The surface this binder covers lies at the N-terminal end of a DUF1642 domain-containing protein from Streptococcus. It is a largely hydrophobic patch formed by two short helices and their adjoining loops, with charged side chains and exposed backbone around the rim. The binder, a 68-residue miniprotein, lays two helices across it.

Target sequence: MNKQELIGKIKSAETLYLSSCPFIGKKLILDLVKQLEEPKERVTLPRPVANWISCVRGQNKTLHFALENAPEEVNLWFCEDEKNRQNVFADAWVNGYHIEKEKQYIVAVKNIDKNCKYLKWNVLQKYWYIGNDNNTLDLRSHHTMEKLQKGGFGDVFTNPLFEVEEVD

Starting binder: SHYYKELYKQLEKQRAAFLDILQGLKQLLEQNKGNSRNSRILRTIIMYARMVIMDMEMEMEMVQKKIN

Structure prediction before any mutation:
């Protein structure tokens, strides 16, 4: 149970006994519940930013060092919303963070057999092939952007021969 | 009387709702063991919830006497 669930239960409870003890009522309990500190939700960071924080903290460097010496990818992230993202970075530095789930994609070749049209990666034998849409530990049909790009499939997102669907 | 029987049923429902709230508060207290401020507030809230439940129980006892 969290704070908001508790508030909801208290608000929905009927409150007709209060004639004998009016100072200890629903309002008093609700006011006290509102004084609870929410656990600080850890911010969510892109993996390159999280890797940078981990690297710099592992070297016992300061937050100032991390902001001044960020690699290009991290600096590009800052530039998209500089004031807010520096605050997000500082919050992550102090309070910890979650890493953003990497988006995964299903890639299909258009106009071929529906049972054998999906881009697959064989993890054990290390090759790409066309197969079904069944995503297993060793026969992958869900791919990250990085994996697709390293495999030479970065162009599937713009190439009309392919249909790409994001995995939820 | 019908009025007091209905009032007793209402008090039973409210008592049951606050017992559920009390259980949730105890779960929150367990989750907040490492936060001394929240633990103190939660213990205070739990004390008030128990007083509310006891007050309902005392009122139910009085209402039941009028039913016979």
């Amino acid at each position: 149970m969290n704070k908001q669930e508790l508030i909801g239960k208290i608000k929905s409870a009927e409150t007709l006994y209060l004639s004998s003890c009016p100072f200890i009522g629903k309002k008093l309990i609700l006011d006290l519940v509102k004084q609870l500190e929410e656990p600080k939700e850890r911010v969510t960071l892109p993996r390159p930013v999280a890797n940078w924080i981990s690297c710099v903290r592992g070297q016992n460097k300061t937050l100032h060092f991390a902001l001044e010496n960020a690699p290009e990818e991290v600096n590009l992230w800052f530039c998209e919303d500089e004031k807010n993202r520096q605050n997000v970075f500082a919050d992550a530095w102090v309070n910890g963070y979650h890493i953003e789930k990497e988006k995964q994609y299903i890639v299909a070749v258009k106009n071929i057999d529906k049972n054998c049209k999906y881009l697959k990666w064989n993890v054990l034998q290390k090759y790409w092939y066309i197969g079904n849409d069944n995503n297993t530990l060793d026969l992958r049909s869900h791919h990250t952007m990085e994996k697709l790009q390293k495999g030479g499939f970065g162009d599937v997102f713009t190439n009309p021969l392919f249909e790409v669907e994001e995995v939820d | 009387s019908h009025y007091y029987k209905e009032l007793y049923k209402q008090l039973e429902k409210q008592r049951a709702a606050f017992l559920d709230i009390l259980q949730g508060l105890k779960q929150l207290l367990e989750q907040n063991k490492g936060n001394s401020r929240n633990s103190r507030i939660l213990r205070t809230i739990i004390m008030y919830a128990r007083m509310v439940i006891m007050d309902m129980e005392m009122e139910m006892e009085m209402v039941q006497k009028k039913i016979n």

Nothing here is measured in a lab: the structures are predicted, and each effect is judged from the computed interface. Each round makes one mutation in the current lead, the best binder so far, and compares the result with that lead.

Round 1 changes Phe18 to Leu in the binder's first helix, and predicted affinity holds steady. The ring only grazes target Ala13 and Ile29, and the leucine finds no consistent partner. In this pose there seems to be little packing for the smaller side chain to lose.

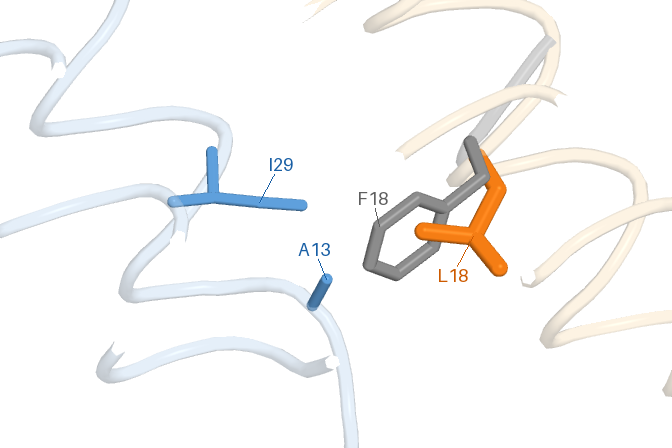
Phe18 to Leu near target Ala13 and Ile29, with the old side chain in gray, the new one in orange and target residues in blue. These views use one predicted model apiece and draw its polar contacts as dashes; a bond that most other predictions lack is treated as absent in the text.

In round 2, Asn35 to His, in the loop between the binder's helices, makes no appreciable difference in silico. Histidine keeps the hydrogen bond to target Glu37 and adds some packing against it, so either polar side chain appears to serve.

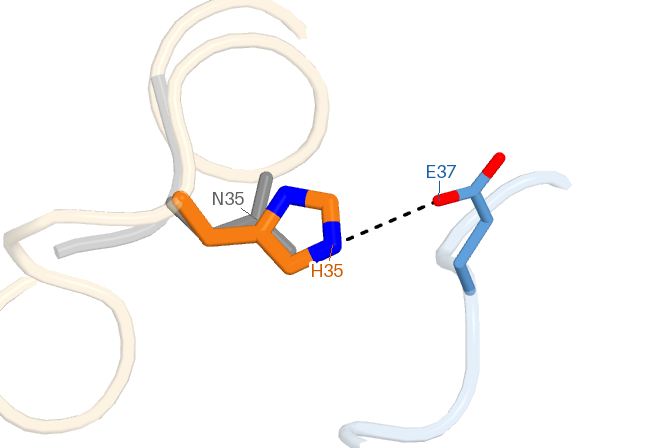
Asn35 to His beside target Glu37.

Round 3 takes Leu42 to Asp in the second helix, and predicted affinity falls. Leucine rests against target Leu36, whereas the aspartate variant cannot be placed reliably on the target. The likely cost is putting a carboxylate, which needs water or a polar partner, against a hydrocarbon surface.

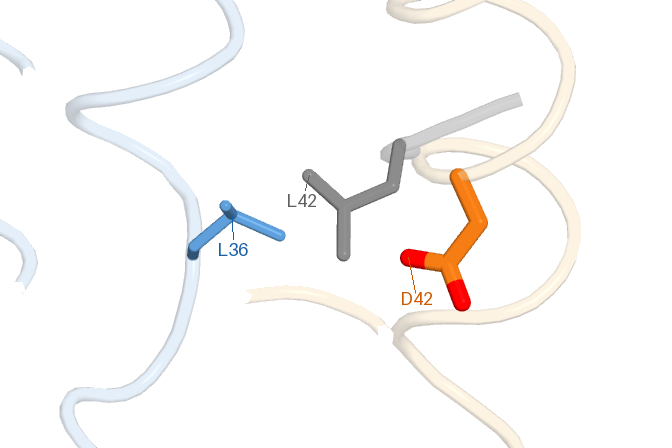
Leu42 to Asp beside target Leu36.

Asn38 to Arg, in round 4, is expected to hurt. Near the start of the second helix, the asparagine fits against target Leu36 and Glu37 and hydrogen bonds to the Glu37 backbone. With arginine the binding pose becomes uncertain. A short amide probably has the reach for that backbone bond, which a long charged side chain would overshoot.

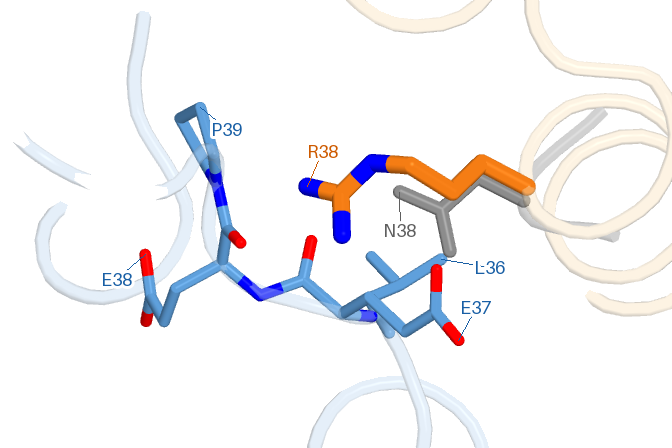
Asn38 to Arg, overlaid on the earlier design's pose, with target Leu36, Glu37, Glu38 and Pro39.

Round 5 changes Ile45 to Ala in the second helix, and predicted affinity rises sharply. Isoleucine touches target Leu32 and Val33, while alanine keeps only Leu32. Elsewhere, binder Thr44 gains target Leu32, binder Phe18 meets target Lys26, and binder Gln31 hydrogen bonds to the backbone of target Met1, although some packing on target Lys9 and Ile24 goes. My reading is that the branched side chain props the surfaces apart and a methyl group lets them settle. This variant becomes the current lead.

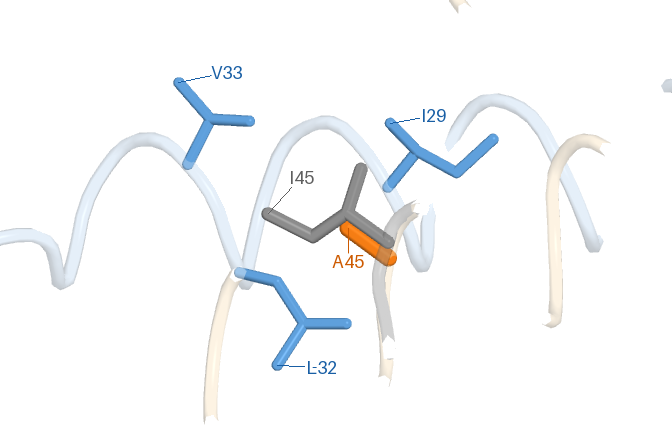
Ile45 to Ala with target Ile29, Leu32 and Val33.

With Val52 to Leu in round 6, predicted affinity is essentially unchanged. Valine, on the second helix, sits against target Pro22 and Gly25, while leucine only skims nearby residues, including target Ile24 and Ile29. Contacts gained elsewhere, such as binder Met51 with target Ile24, may offset the looser fit.

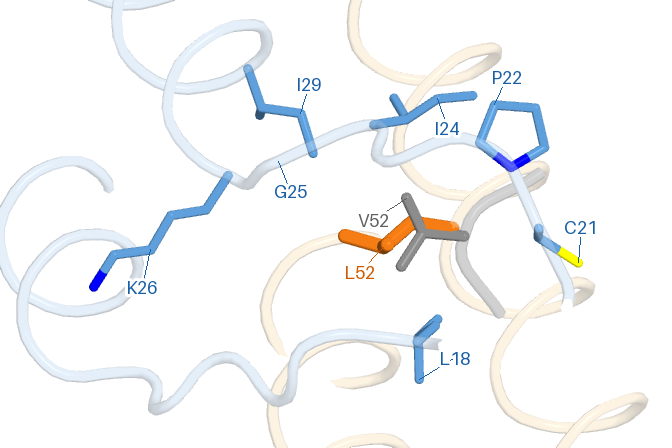
Val52 to Leu among target Pro22, Ile24, Gly25 and Ile29.

Round 7, Asp55 to Val, performs on a par with the current lead in silico. The aspartate, further along the second helix, contacts target Cys21, and valine reaches both Cys21 and Pro22. Neither the charge nor the extra nonpolar contact looks decisive.

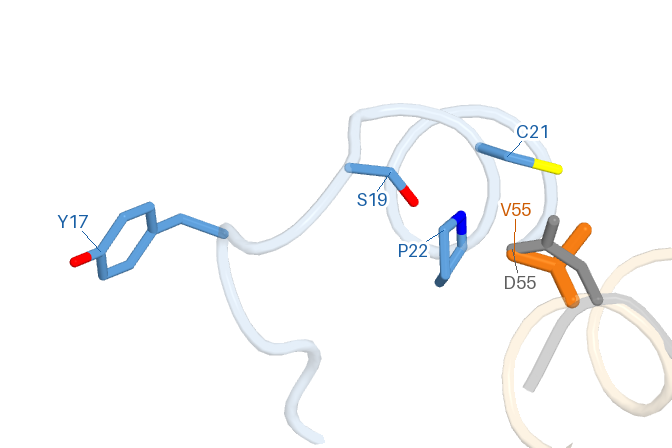
Asp55 to Val with target Tyr17, Ser19, Cys21 and Pro22.

In round 8, Leu25 to Phe in the first helix underperforms in silico. Leucine meets target Leu6, and the ring extends to target Ile29 and Val33 as well. But binder Ala45 leaves target Leu32, binder Phe18 leaves target Lys26, and binder Gln31 loses its backbone bond. The added bulk seems to undo much of the seating that came with Ala45.

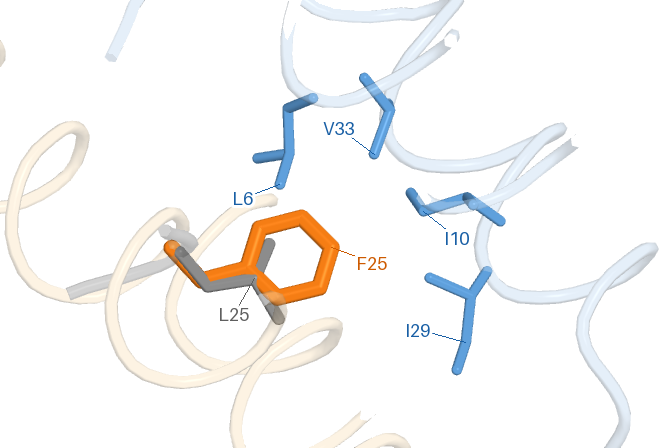
Leu25 to Phe with target Leu6, Ile10, Ile29 and Val33.

Round 9 changes the binder's Leu28 to Gly, with no real shift in predicted affinity. This first-helix leucine lies against target Asn2 and Leu6, whereas glycine hardly reaches target Met1. Since glycine also tends to destabilize helices, the tolerance suggests that this packing contributes little.

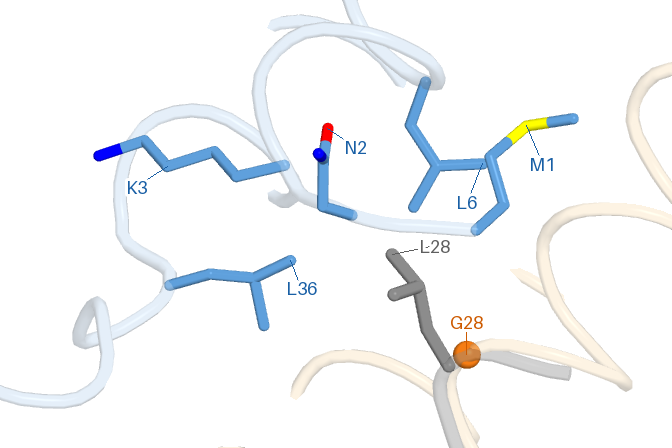
Binder Leu28 to Gly near target Met1, Asn2 and Leu6.

Round 10 takes Ala49 to Ile, and predicted affinity decreases. Alanine, one turn beyond binder Ala45, just brushes target Ile29. Isoleucine engages it fully, but binder Tyr48 loses that same residue and binder Val52 loses target Pro22. The larger side chain apparently makes its contact at its neighbours' expense.

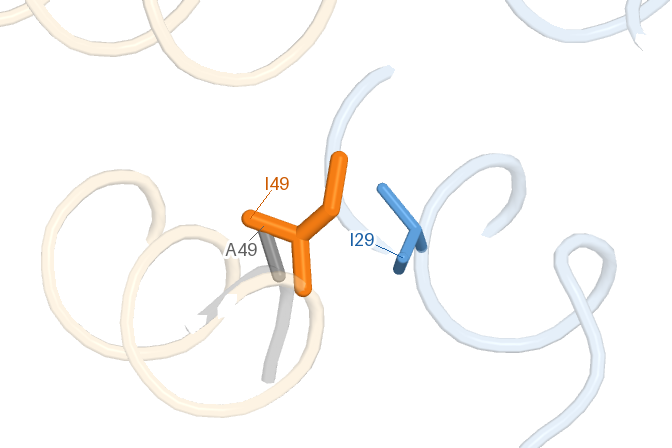
Ala49 to Ile opposite target Ile29.

Glu59 to His, in round 11, is expected to help. Toward the end of the second helix, glutamate makes only glancing contact with target Tyr17, while histidine lies against target Leu18. Binder Leu11 joins it there, binder Gln14 adds a hydrogen bond to the backbone of target Glu14, and binder Phe18 picks up target Ala13. A mostly neutral ring plausibly suits this hydrophobic stretch of loop better than a carboxylate does. The current lead now carries Ala45 and His59.

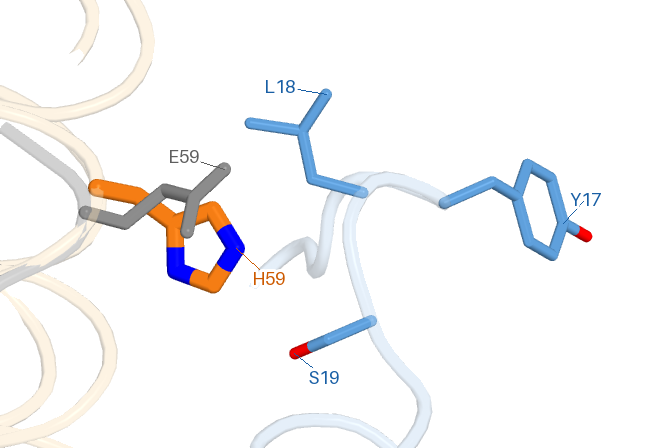
Glu59 to His with target Tyr17, Leu18 and Ser19.

In round 12, Tyr48 to Ile leaves predicted affinity about where it is. From the second helix, tyrosine spans the target's Leu28, Ile29 and Leu32, and isoleucine shifts the footprint to the target's Gly25, Leu28 and Ile29. Hydrophobic cover appears to be enough here, with or without a ring.

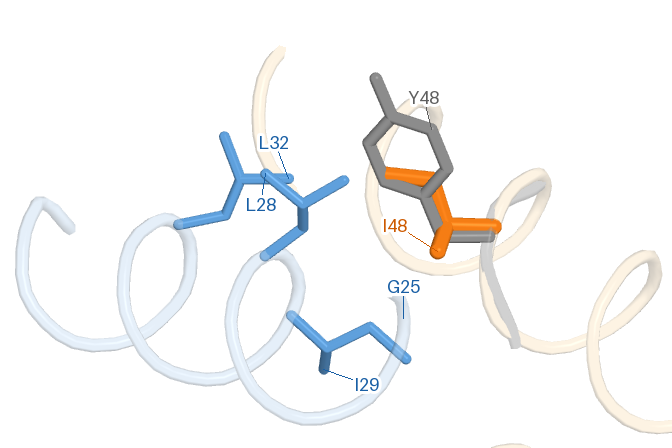
Tyr48 to Ile against target Gly25, Leu28, Ile29 and Leu32.

Round 13 changes Gln14 to Met in the first helix, and the variant underperforms in silico. Glutamine lies along target Glu14, Thr15 and Leu16, hydrogen bonding to the backbone of Glu14 and Leu16. Methionine keeps the packing and adds target Pro22, but makes neither bond, and binder Leu7 and Leu11 both let go of target Leu18. The amide may be what holds this target loop in register.

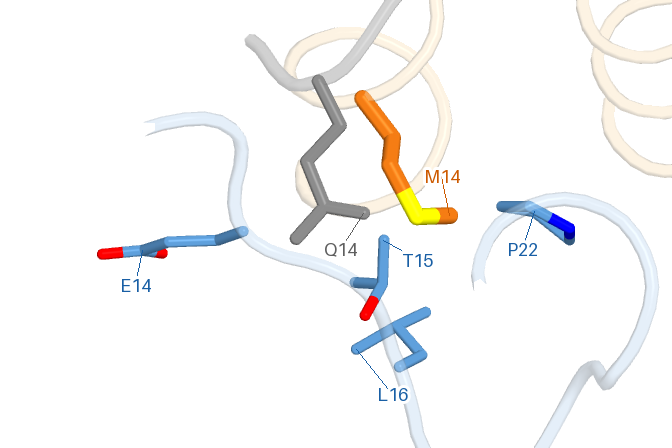
Gln14 to Met with target Glu14, Thr15, Leu16 and Pro22.

With Ile21 to Trp in round 14, predicted affinity falls. Isoleucine, midway along the first helix, fits against target Lys9 and Ile10. Tryptophan keeps Ile10 but trades Lys9 for target Ala13 and Lys26. Binder Phe18 changes partners and binder Leu11 loses target Leu16, which suggests that the indole crowds the surrounding packing.

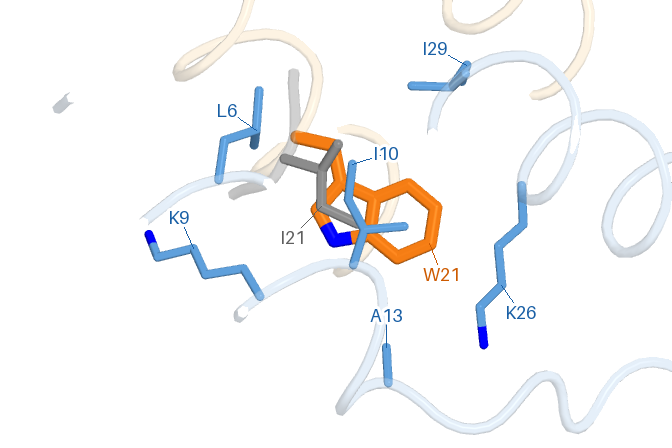
Ile21 to Trp among target Lys9, Ile10, Ala13 and Lys26.

Round 15, Leu42 to Phe, is expected to hurt badly. Both side chains contact target Leu36. With the ring, however, binder Arg37 loses its salt bridge to target Glu37, binder Gln31 its bond to target Met1, and binder Phe18 its contact with target Lys26, though binder Asn35 gains a hydrogen bond to target Glu37. Taken with the aspartate result, this position seems to need both the hydrophobicity and the size of leucine.

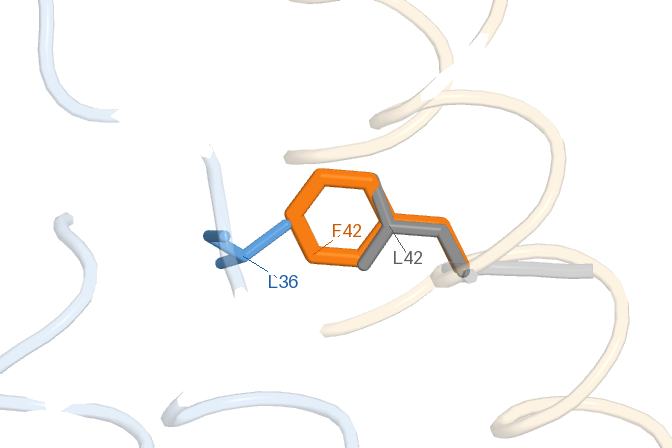
Leu42 to Phe beside target Leu36.

In round 16, Met56 to Thr in the second helix outperforms the current lead in silico. Methionine touches target Pro22, while threonine has no persistent contact. Binder Gln14 now reaches Pro22, giving up target Glu14 and Thr15 but keeping its bond to the target Leu16 backbone. The shorter side chain may make room, though the contacts do not clearly explain the gain. Thr56 joins Ala45 and His59 in the current lead.

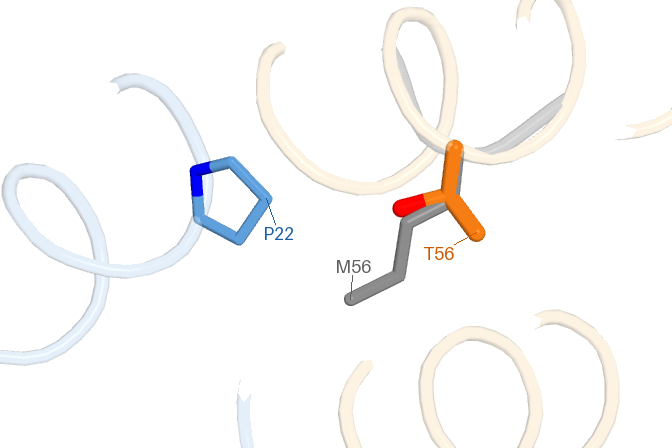
Met56 to Thr near target Pro22.

Round 17 takes Gln14 to His, and predicted affinity decreases steeply. Histidine leans on target Leu16 but lacks glutamine's hydrogen bond to that residue's backbone and its contact with target Pro22. Binder Gln10 and Phe18 also lose contacts with the target loop. Methionine and histidine both forfeit the Leu16 bond, making it the likeliest reason glutamine is preferred.

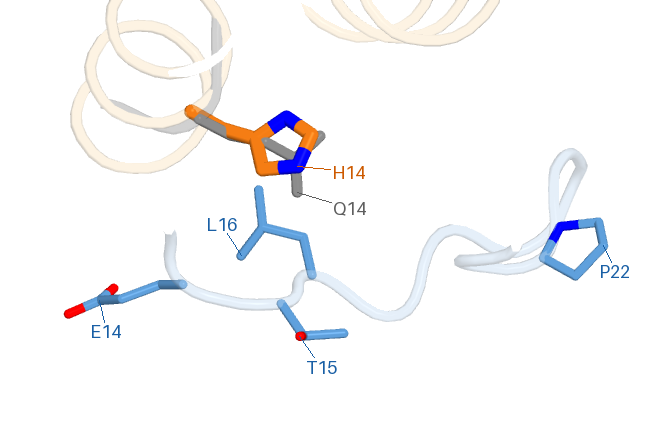
Gln14 to His with target Glu14, Thr15, Leu16 and Pro22.

Round 18 changes the binder's Leu28 to Val and is neutral in silico. Leucine here covers target Met1, Asn2 and Leu6, and valine retains only Leu6. Binder Gln27 and Gln31 lose target Met1 as well. As with glycine, contacts at the target's very N-terminus look dispensable.

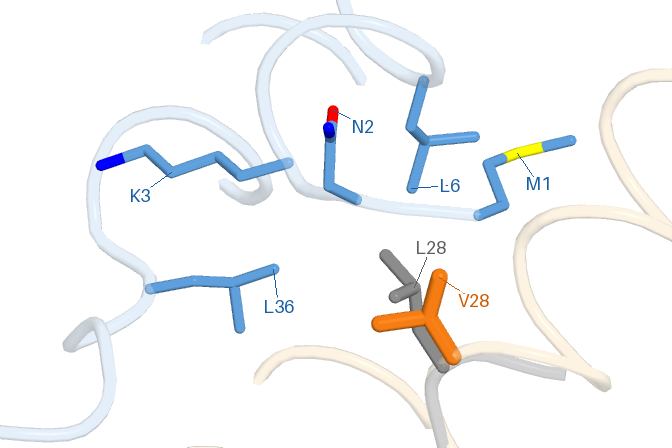
Binder Leu28 to Val near target Met1, Asn2 and Leu6.

In round 19, Gln27 to Ile in the first helix leaves predicted affinity level. Both side chains rest against target Met1, a peripheral contact that seems indifferent to polarity, and the current lead keeps its glutamine.

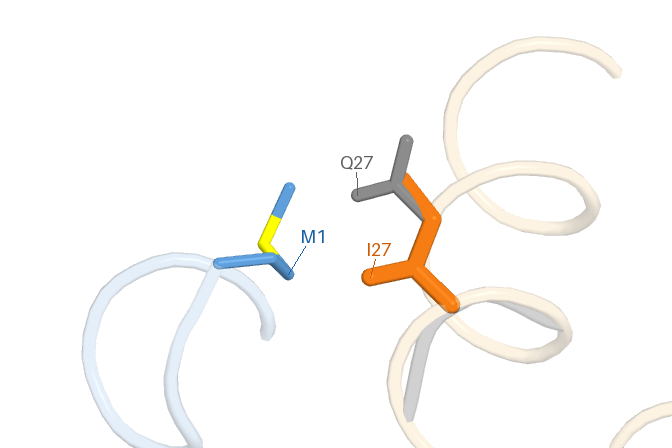
Gln27 to Ile beside target Met1.

The best design overall is the lead from round 16, which combines Ile45 to Ala, Glu59 to His and Met56 to Thr. It far outperforms the starting binder in silico, and its interface is predicted with confidence.

Final binder: SHYYKELYKQLEKQRAAFLDILQGLKQLLEQNKGNSRNSRILRTAIMYARMVIMDTEMHMEMVQKKIN

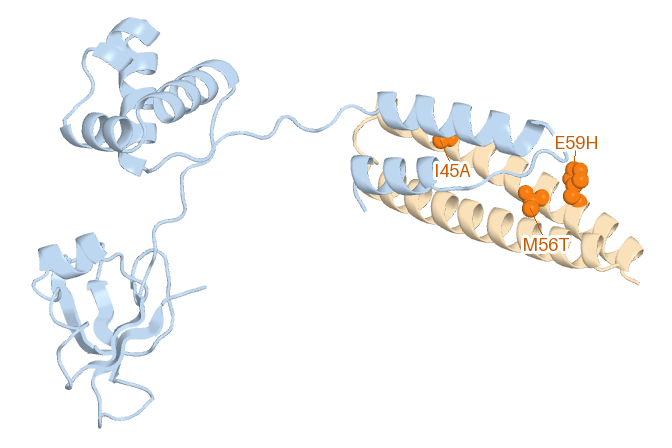
The final complex, with the target in pale blue, the binder in pale orange and the side chains that differ from the start as orange spheres.

Against this target, the predictions favor a closely fitted hydrophobic centre with polar anchors on either side. In the centre, binder Ile21, Leu25 and Leu42 supply medium-sized aliphatic side chains for target Ile10, Leu6 and Leu36 respectively. Binder positions 45 and 49 do best as alanine, facing target Leu32 and Ile29, while position 48 covers the same helix with either tyrosine or isoleucine. The anchors are amides that bond to exposed target backbone: binder Gln14 to target Leu16, and binder Asn38 to target Glu37. Near target Leu18 and Pro22, the binder fares better with histidine than glutamate at 59, and with threonine than methionine at 56.

The predictions disfavor aromatic bulk at binder positions 21, 25 and 42, isoleucine at 45 or 49, an acid at 42, and the tested replacements of either anchoring amide. Binder positions 18, 27, 28, 35, 52 and 55 tolerate the substitutions tried, without gain. A larger side chain often touches more of this target while dislodging its neighbours, so the predictions favor residues that let both binder helices sit closely on the surface.